The target is the ubiquitin-like protein MDY2 from Saccharomyces cerevisiae.

Target sequence: MAHHHHHHVDDDDKMDNAAVHLTLKKIQAPKFSIEHDFSPSDTILQIKQHLISEEKASHISEIKLLLKGKVLHDNLFLSDLKVTPANSTITVMIKPNP

Starting antibody Fv, each chain numbered sequentially: VH: QVQLVQSGAEVKKPGSSVKVSCKASGGSISRFIISWVRQAPGQGLEWMGWIIPKDGITNYAQKFQGRVIITADESSNTAYMELNSLKSEDTAVYYCAKDRDFIDYDDDNINIDALGIWGQGTMVTVSS VL: DIVLTQTPLSLPVSLGDQASISCRSSQSYLDYDGDYLLHWYLQKPGQSPKLLIYKVSNRFSGVPDRFSGSGSGTDFTLKISRVEAEDLGVYFCSQTRSYEGTTFGAGTKLELK

Predicted complex (target, then binder):
């Protein structure tokens, strides 16, 4: 069956197999903005791990993530976030190195 | 409820540093952001930066980047603002203020997103 | 970079007058919930600033109903329906941009004629 246009089916919810495209934007100097595709089954912890793999931080404990100005706990699944094309930016705050 | 009490007035020479304290009572500084704002004599208000005391995460206004250091000590429930390489134009009253609370993503609570509680201010005079 | 322009810079009044203070922002900014984070503070002589109005029109706790705020886009107004002696001082508007920072207007001194 081709993709069916049910009225109760939200595009974001029913694209569970589709990547979750996020912009990770650090607002403190030095600033950065990077994009990445995650799995809907990833958690917020995987975003922090990605930032470490991109050498943006050294430890998980240095990183705080927010969506719509609210704090994202590590154990939240990306599929539970209400991400839309118009609101896919995660605010990144990083504790500066000593 | 939350109250902010600042350290006393200081007189400094050019080129020196000052560190102003801001002690909270009636609530833990771990629950909110603290901003620092200054006011030169007869002038307006100027935001300097904020800190998340729980994490030590800071953000500074571009004008003060490199000269200001904002810190916090959860055990004493106190935040600090240090301004280095002082000049006469740094003569001002320095305020700390309670900024927004942290709200979890699933929480329906609403911030006022304004500086609702202010310390009494600390006069710093920079003169030869 | 947002600049807030307050007019007038000085507002002489008699007690009982209406007063109106303007704050114009160089850019329109809405937060994630569609709110303008535009606030008003009063600083009385020798005192710290105190919050009066948050998010354009919401009176902070303990603020008398003679104070009202309005506006949208880039144009915002604070009104005092009947000025009392305790209302004298300097009024500042401010705009918060999420976690990026806060900007203040230059202030409006409300003073007796």
């Amino acid at each position: 069956m081709a993709h069916h246009h049910h009225h109760h089916v939200d595009d974001d919810d029913k694209m569970d197999n589709a990547a979750v495209h996020l912009t990770l934007k650090k607002i403190q100097a030095p600033k950065f903005s990077i994009e990445h595709d995650f799995s809907p089954s990833d958690t917020i912890l995987q975003i922090k791990q990605h930032l470490i793999s991109e050498e943006k931080a050294s430890h998980i404990s240095e990183i705080k993530l927010l969506l719509k100005g609210k704090v994202l706990h590590d154990n939240l699944f990306l599929s539970d976030l209400k991400v839309t094309p118009a609101n896919s930016t995660i605010t990144v705050m990083i504790k500066p190195n000593p | 409820q939350v109250q902010l009490v600042q350290s006393g007035a200081e007189v400094k020479k050019p080129g020196s540093s000052v560190k102003v304290s801001c002690k909270a009572s009636g609530g833990s500084i771990s629950r909110f952001i603290i901003s620092w704002v200054r006011q030169a004599p007869g002038q307006g208000l100027e935001w300097m930066g904020w800190i998340i005391p729980k994490d030590g995460i800071t953000n500074y206004a571009q004008k003060f980047q490199g000269r200001v250091i904002i810190t916090a000590d959860e055990s004493s429930n106190t935040a600090y603002m240090e301004l280095n390489s002082l000049k006469s134009e740094d003569t001002a009253v320095y305020y700390c203020a309670k900024d927004r609370d942290f709200i979890d993503y699933d929480d329906d609570n609403i911030n006022i997103d304004a500086l609702g509680i202010w310390g009494q201010g600390t006069m710093v005079t920079v003169s030869s | 970079d947002i600049v807030l322009t307050q007019t007038p810079l000085s507002l002489p009044v008699s007690l009982g007058d209406q007063a109106s203070i303007s704050c114009r922002s160089s850019q329109s900014y809405l937060d994630y919930d569609g709110d303008y984070l535009l606030h008003w503070y009063l600083q009385k002589p020798g005192q710290s600033p105190k919050l009066l109005i948050y998010k354009v029109s919401n009176r902070f706790s303990g603020v008398p109903d003679r104070f009202s705020g309005s506006g949208s886009g880039t144009d915002f107004t604070l009104k005092i329906s009947r000025v009392e002696a305790e209302d004298l001082g300097v009024y500042f508007c401010s705009q918060t941009r999420s976690y990026e920072g806060t900007t203040f207007g230059a202030g409006t001194k409300l003073e007796l004629k």

Every structure and binding outcome here is a prediction, with no affinity measurement behind it.

## Heavy Asp55 and light Tyr32

The mutant bearing heavy aspartate 55 to isoleucine and light tyrosine 32 to phenylalanine is predicted to bind worse than its parent, the starting design. Ile55 still touches target Lys64 but loses the salt bridge, while Phe32 stays against target Lys68 and Gly69. The lost charge pair is a plausible cause, though either mutation could contribute.

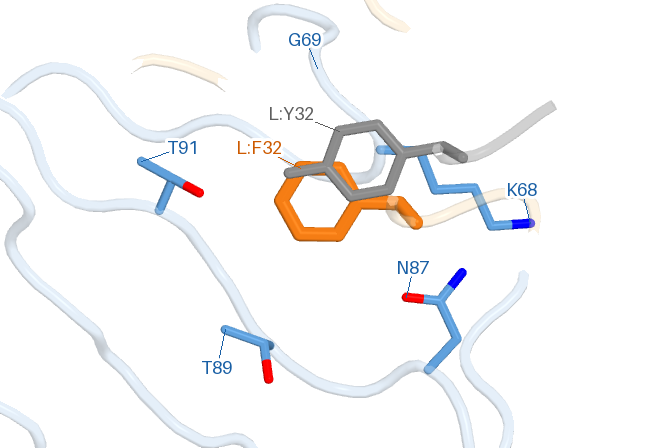
Light tyrosine 32 to phenylalanine near target Lys68 and Gly69, with the old side chain gray, the new one orange and target residues blue. Only one of the repeated predictions is pictured each time, with dashes for its possible hydrogen bonds; the text follows the consensus of the predictions, so the two can differ.

## Heavy Asn111

Here's the deal with heavy asparagine 111 to aspartate: modelled binding is better, and this mutant becomes the parent. Neither side chain at this CDR-H3 position holds a steady target contact, so the contacts leave the gain unexplained.

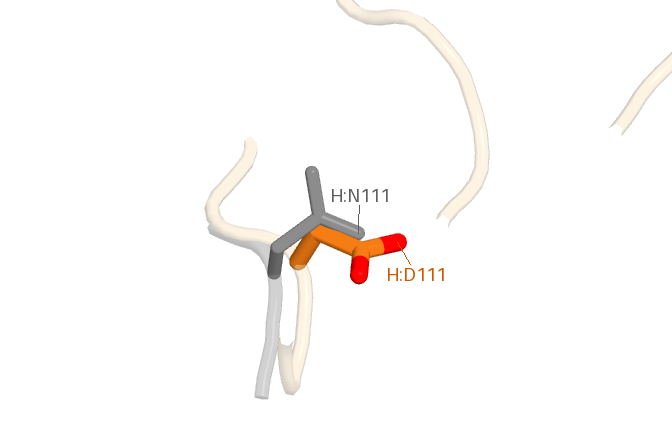
Heavy asparagine 111 to aspartate, with no target residue close enough to draw.

## Heavy Gly56 and Ile57

For heavy glycine 56 to asparagine with isoleucine 57 to glutamate, predicted binding worsens sharply, and no reliable pose emerges. In the parent's CDR-H2, Gly56 grazes target Lys95 and Pro96, and Ile57 rests on target Lys64, Met93 and Lys95. Glutamate may suit that greasy surface poorly, or the loop may need glycine's flexibility.

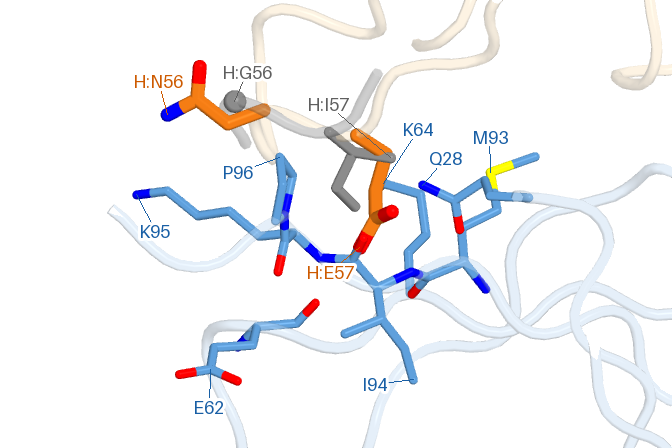
Heavy glycine 56 to asparagine and isoleucine 57 to glutamate, laid onto the parent's pose near target Lys64, Met93, Lys95 and Pro96.

## Light Tyr32

When light tyrosine 32 to valine enters the parent, computed binding declines. Valine keeps target Lys68 and gains a backbone hydrogen bond to target Asn87, but leaves Gly69. Heavy Arg100 picks up that glycine, apparently without making up for the missing CDR-L1 tyrosine.

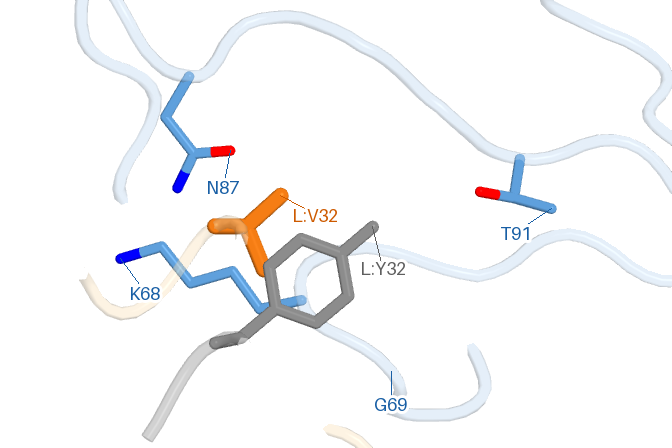
Light tyrosine 32 to valine near target Lys68, Gly69 and Asn87.

## Heavy Asn59

With heavy asparagine 59 to leucine, the antibody is expected to stick about as well as the parent, which stays. Asparagine lies against target Gln28, and leucine reaches Ile27 too. The added hydrophobic contact brings no clear benefit.

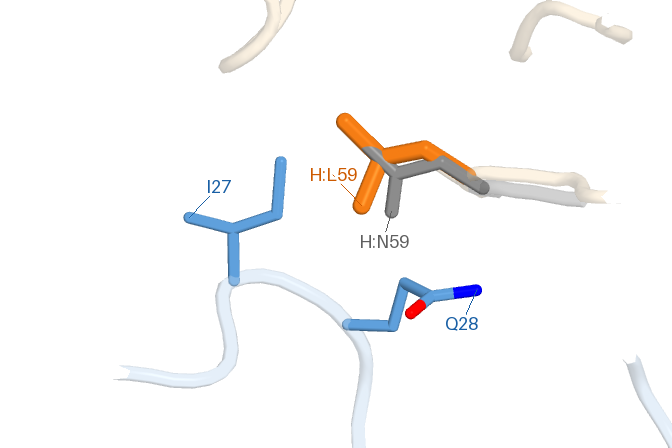
Heavy asparagine 59 to leucine beside target Ile27 and Gln28.

## Light Glu100

The light glutamate 100 to alanine mutant binds about the same in the model and is not kept. Glutamate leans on target Ile27 from CDR-L3, whereas alanine only brushes it, suggesting that this contact contributes little.

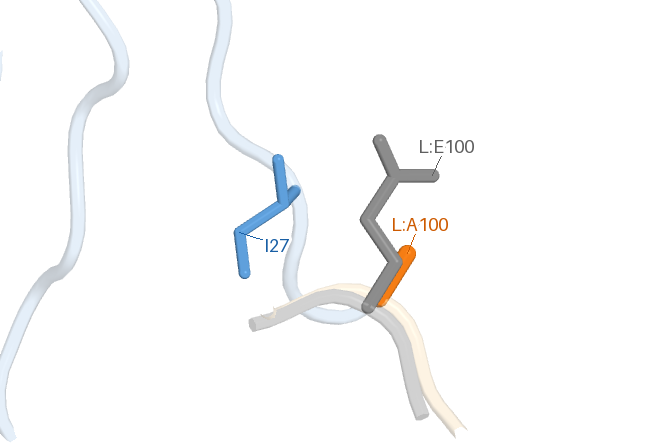
Light glutamate 100 to alanine beside target Ile27.

## Heavy Trp50 and Asp107

Next come heavy tryptophan 50 to serine and aspartate 107 to tyrosine: predicted binding falls steeply, leaving no trustworthy pose. In the parent, Trp50 covers target Met93 and the Asp107 backbone hydrogen-bonds to target Lys70. Stripping a large ring from the methionine could be costly, but the two effects cannot be separated.

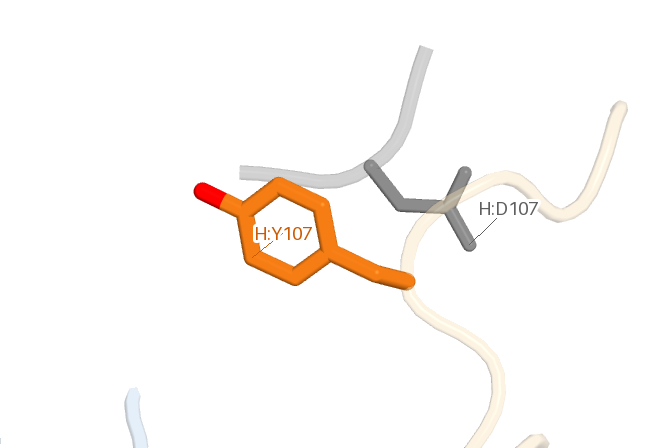
Heavy aspartate 107 to tyrosine, laid onto the parent's pose, with no target residue close enough to draw.

## Heavy Asp55

When heavy aspartate 55 to tyrosine is introduced, modelled binding weakens. Tyrosine trades the salt bridge with target Lys64 for simple packing, and heavy Ile52 loses that lysine. Isoleucine at 55 showed the same pattern, so negative charge probably matters here.

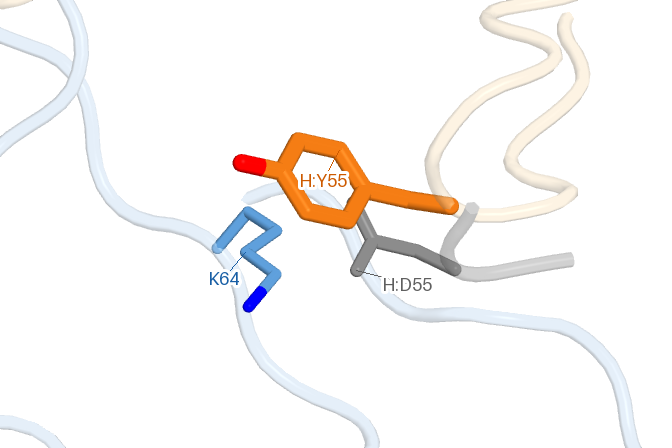
Heavy aspartate 55 to tyrosine beside target Lys64.

## Light Tyr99

The mutant carrying light tyrosine 99 to arginine is predicted to stick far worse, with no dependable pose. The parent's tyrosine nestles against target Leu66, Gly69 and Met93 and hydrogen-bonds to the Gly69 backbone. A flexible, positive side chain likely fits badly on a hydrophobic patch bordered by lysines.

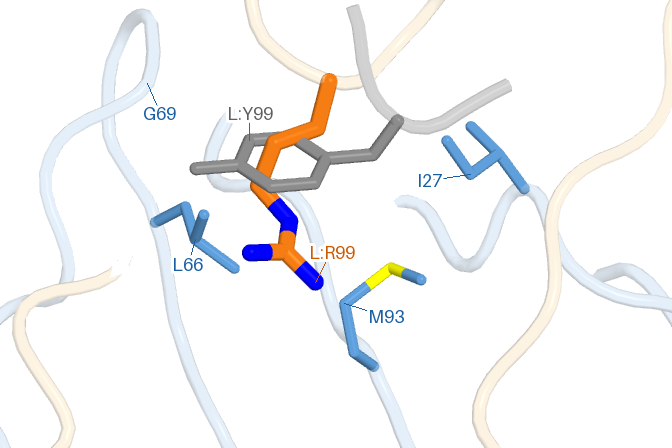
Light tyrosine 99 to arginine, with target Ile27, Leu66, Gly69 and Met93.

## Heavy Asp104 and Tyr105

Take heavy aspartate 104 to glycine plus tyrosine 105 to glycine: computed binding is much worse. Asp104 hydrogen-bonds to target His73, while Tyr105 contacts target Leu67, Lys70, Leu72, Leu76 and Leu81 and hydrogen-bonds to the Val71 and Lys82 backbones. The glycines hold none of this. The pose shifts, with heavy Asp108 taking over bonds to Val71 and His73, apparently a poor substitute.

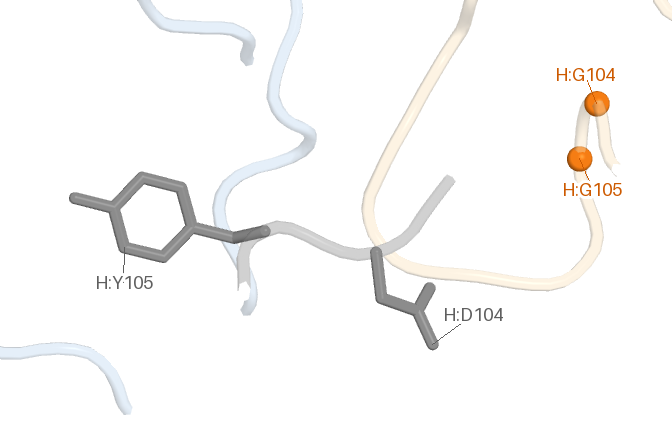
Heavy aspartate 104 and tyrosine 105, each to glycine, with the parent laid onto the new pose and no target residue close enough to draw.

## Heavy Asn109

For heavy asparagine 109 to lysine, predicted binding improves, making this the new parent. Both side chains merely skim target Lys70, so the contacts offer no explanation. Lysine might influence how the aspartate-rich CDR-H3 folds.

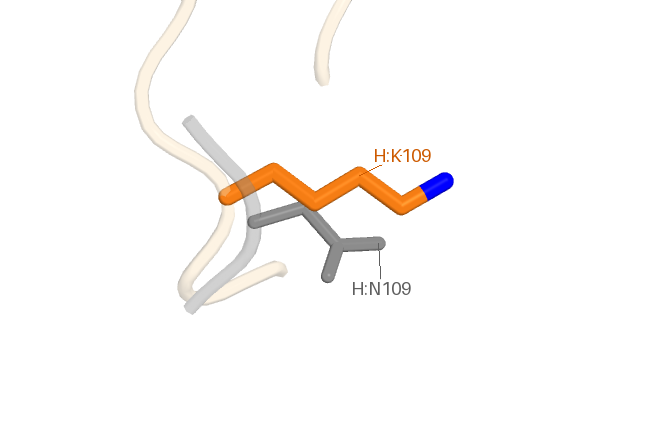
Heavy asparagine 109 to lysine, with no target residue close enough to draw.

## Light Ser98

When light serine 98 becomes aspartate, expected binding drops. Neither residue touches the target consistently. Any effect on the neighboring light Tyr99 is conjecture.

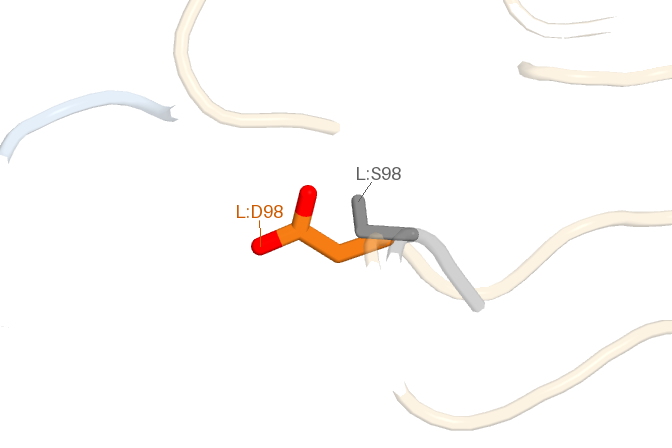
Light serine 98 to aspartate, with no target residue close enough to draw.

## Heavy Asp99

The antibody bearing heavy aspartate 99 to glycine binds far worse in the model. Neither residue has a lasting target contact, yet the pose moves: heavy Ile52 leaves target Lys64, and heavy Ile110 replaces Phe102 on target Val71. Asp99 may brace the base of CDR-H3.

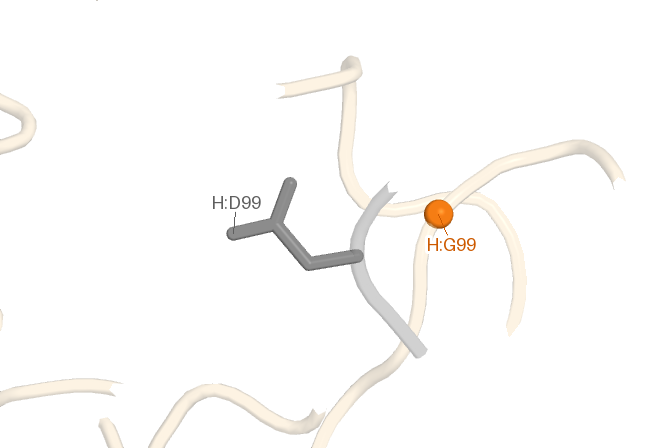
Heavy aspartate 99 to glycine, with the parent laid onto the new pose and no target residue close enough to draw.

## Heavy Arg100

As for heavy arginine 100 to serine, the mutant is predicted to bind worse. Arginine's faint touch on target Gly69 disappears and the pose shifts, with heavy Phe102 leaving target Val71 and heavy Asp108 bonding to its backbone. This arginine may also help shape the loop.

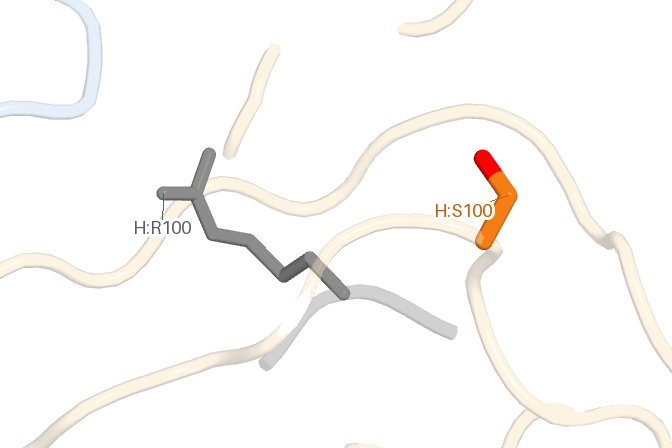
Heavy arginine 100 to serine, with the parent laid onto the new pose and no target residue close enough to draw.

## Light Asp31

With light aspartate 31 to asparagine, computed binding holds, and the parent stays. Neither residue steadily contacts the target, so this CDR-L1 charge seems dispensable.

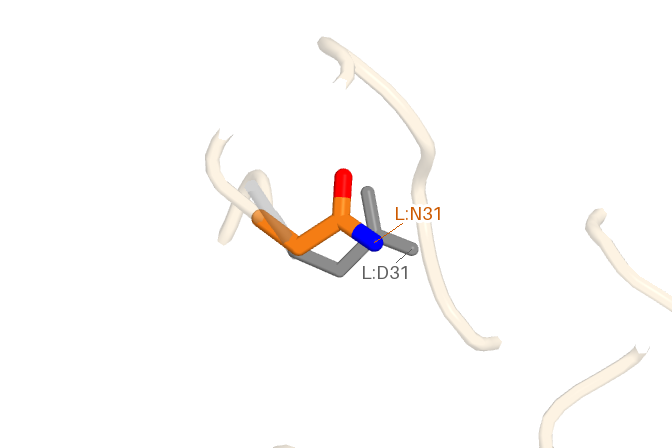
Light aspartate 31 to asparagine, with no target residue close enough to draw.

## Heavy Phe102 and light Asp31

When heavy phenylalanine 102 to glycine and light aspartate 31 to asparagine enter together, predicted binding improves, and both are kept. Asn31 alone was neutral and still makes no steady contact, which points to Gly102.

Removing the ring gives up packing on target Lys64 and Val71, and the pose shifts. Heavy Asp108 replaces Ile103 in pairing with the Val71 backbone, heavy Lys109 meets target Gly69, and heavy Gln65 reaches target Ala29. Glycine may let CDR-H3 settle more comfortably, though the Asp108 bond also appears in weaker mutants and cannot alone explain the gain.

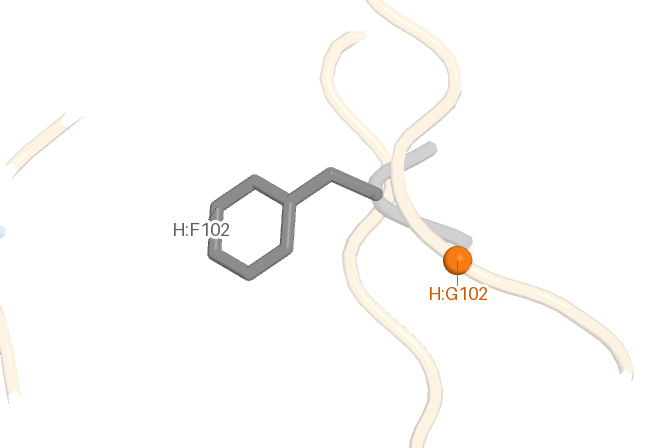
Heavy phenylalanine 102 to glycine, with the parent laid onto the new pose and no target residue close enough to draw.

## What MDY2 wants

The best design carries heavy Gly102, Lys109 and Asp111 with light Asn31. It has a confidently modelled interface and is predicted to bind far better than the start.

Final sequence: VH: QVQLVQSGAEVKKPGSSVKVSCKASGGSISRFIISWVRQAPGQGLEWMGWIIPKDGITNYAQKFQGRVIITADESSNTAYMELNSLKSEDTAVYYCAKDRDGIDYDDDKIDIDALGIWGQGTMVTVSS VL: DIVLTQTPLSLPVSLGDQASISCRSSQSYLNYDGDYLLHWYLQKPGQSPKLLIYKVSNRFSGVPDRFSGSGSGTDFTLKISRVEAEDLGVYFCSQTRSYEGTTFGAGTKLELK

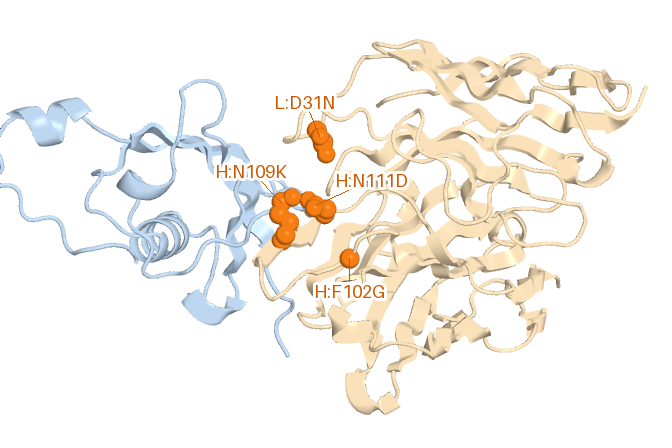
The final complex, with the target pale blue, the binder pale orange and the mutated side chains as orange spheres.

The predictions favor aromatic and hydrophobic cover for target Met93, supplied by heavy Trp50, heavy Ile57 and light Tyr99. They also favor tyrosine at light 32, against target Lys68 and Gly69, and an acid at heavy 55, which ends up pairing with target Lys64 and Lys95.

In the final pose, heavy Asp108 and Ile110 bond backbone to backbone with target Val71 and Gly69. Ile110 also packs against target Leu66 and Val71, and heavy Lys109 against Gly69 and Lys70. Heavy 59 and light 100, near target Ile27, appear tolerant.

The models argue against putting charge on the Met93 patch, neutralizing heavy Asp55 or adding an acid at light 98. They also discourage trimming heavy Asp99 or Arg100, or Asp104 and Tyr105 together. CDR-H3 seems to matter as a whole loop, including residues that hardly touch MDY2.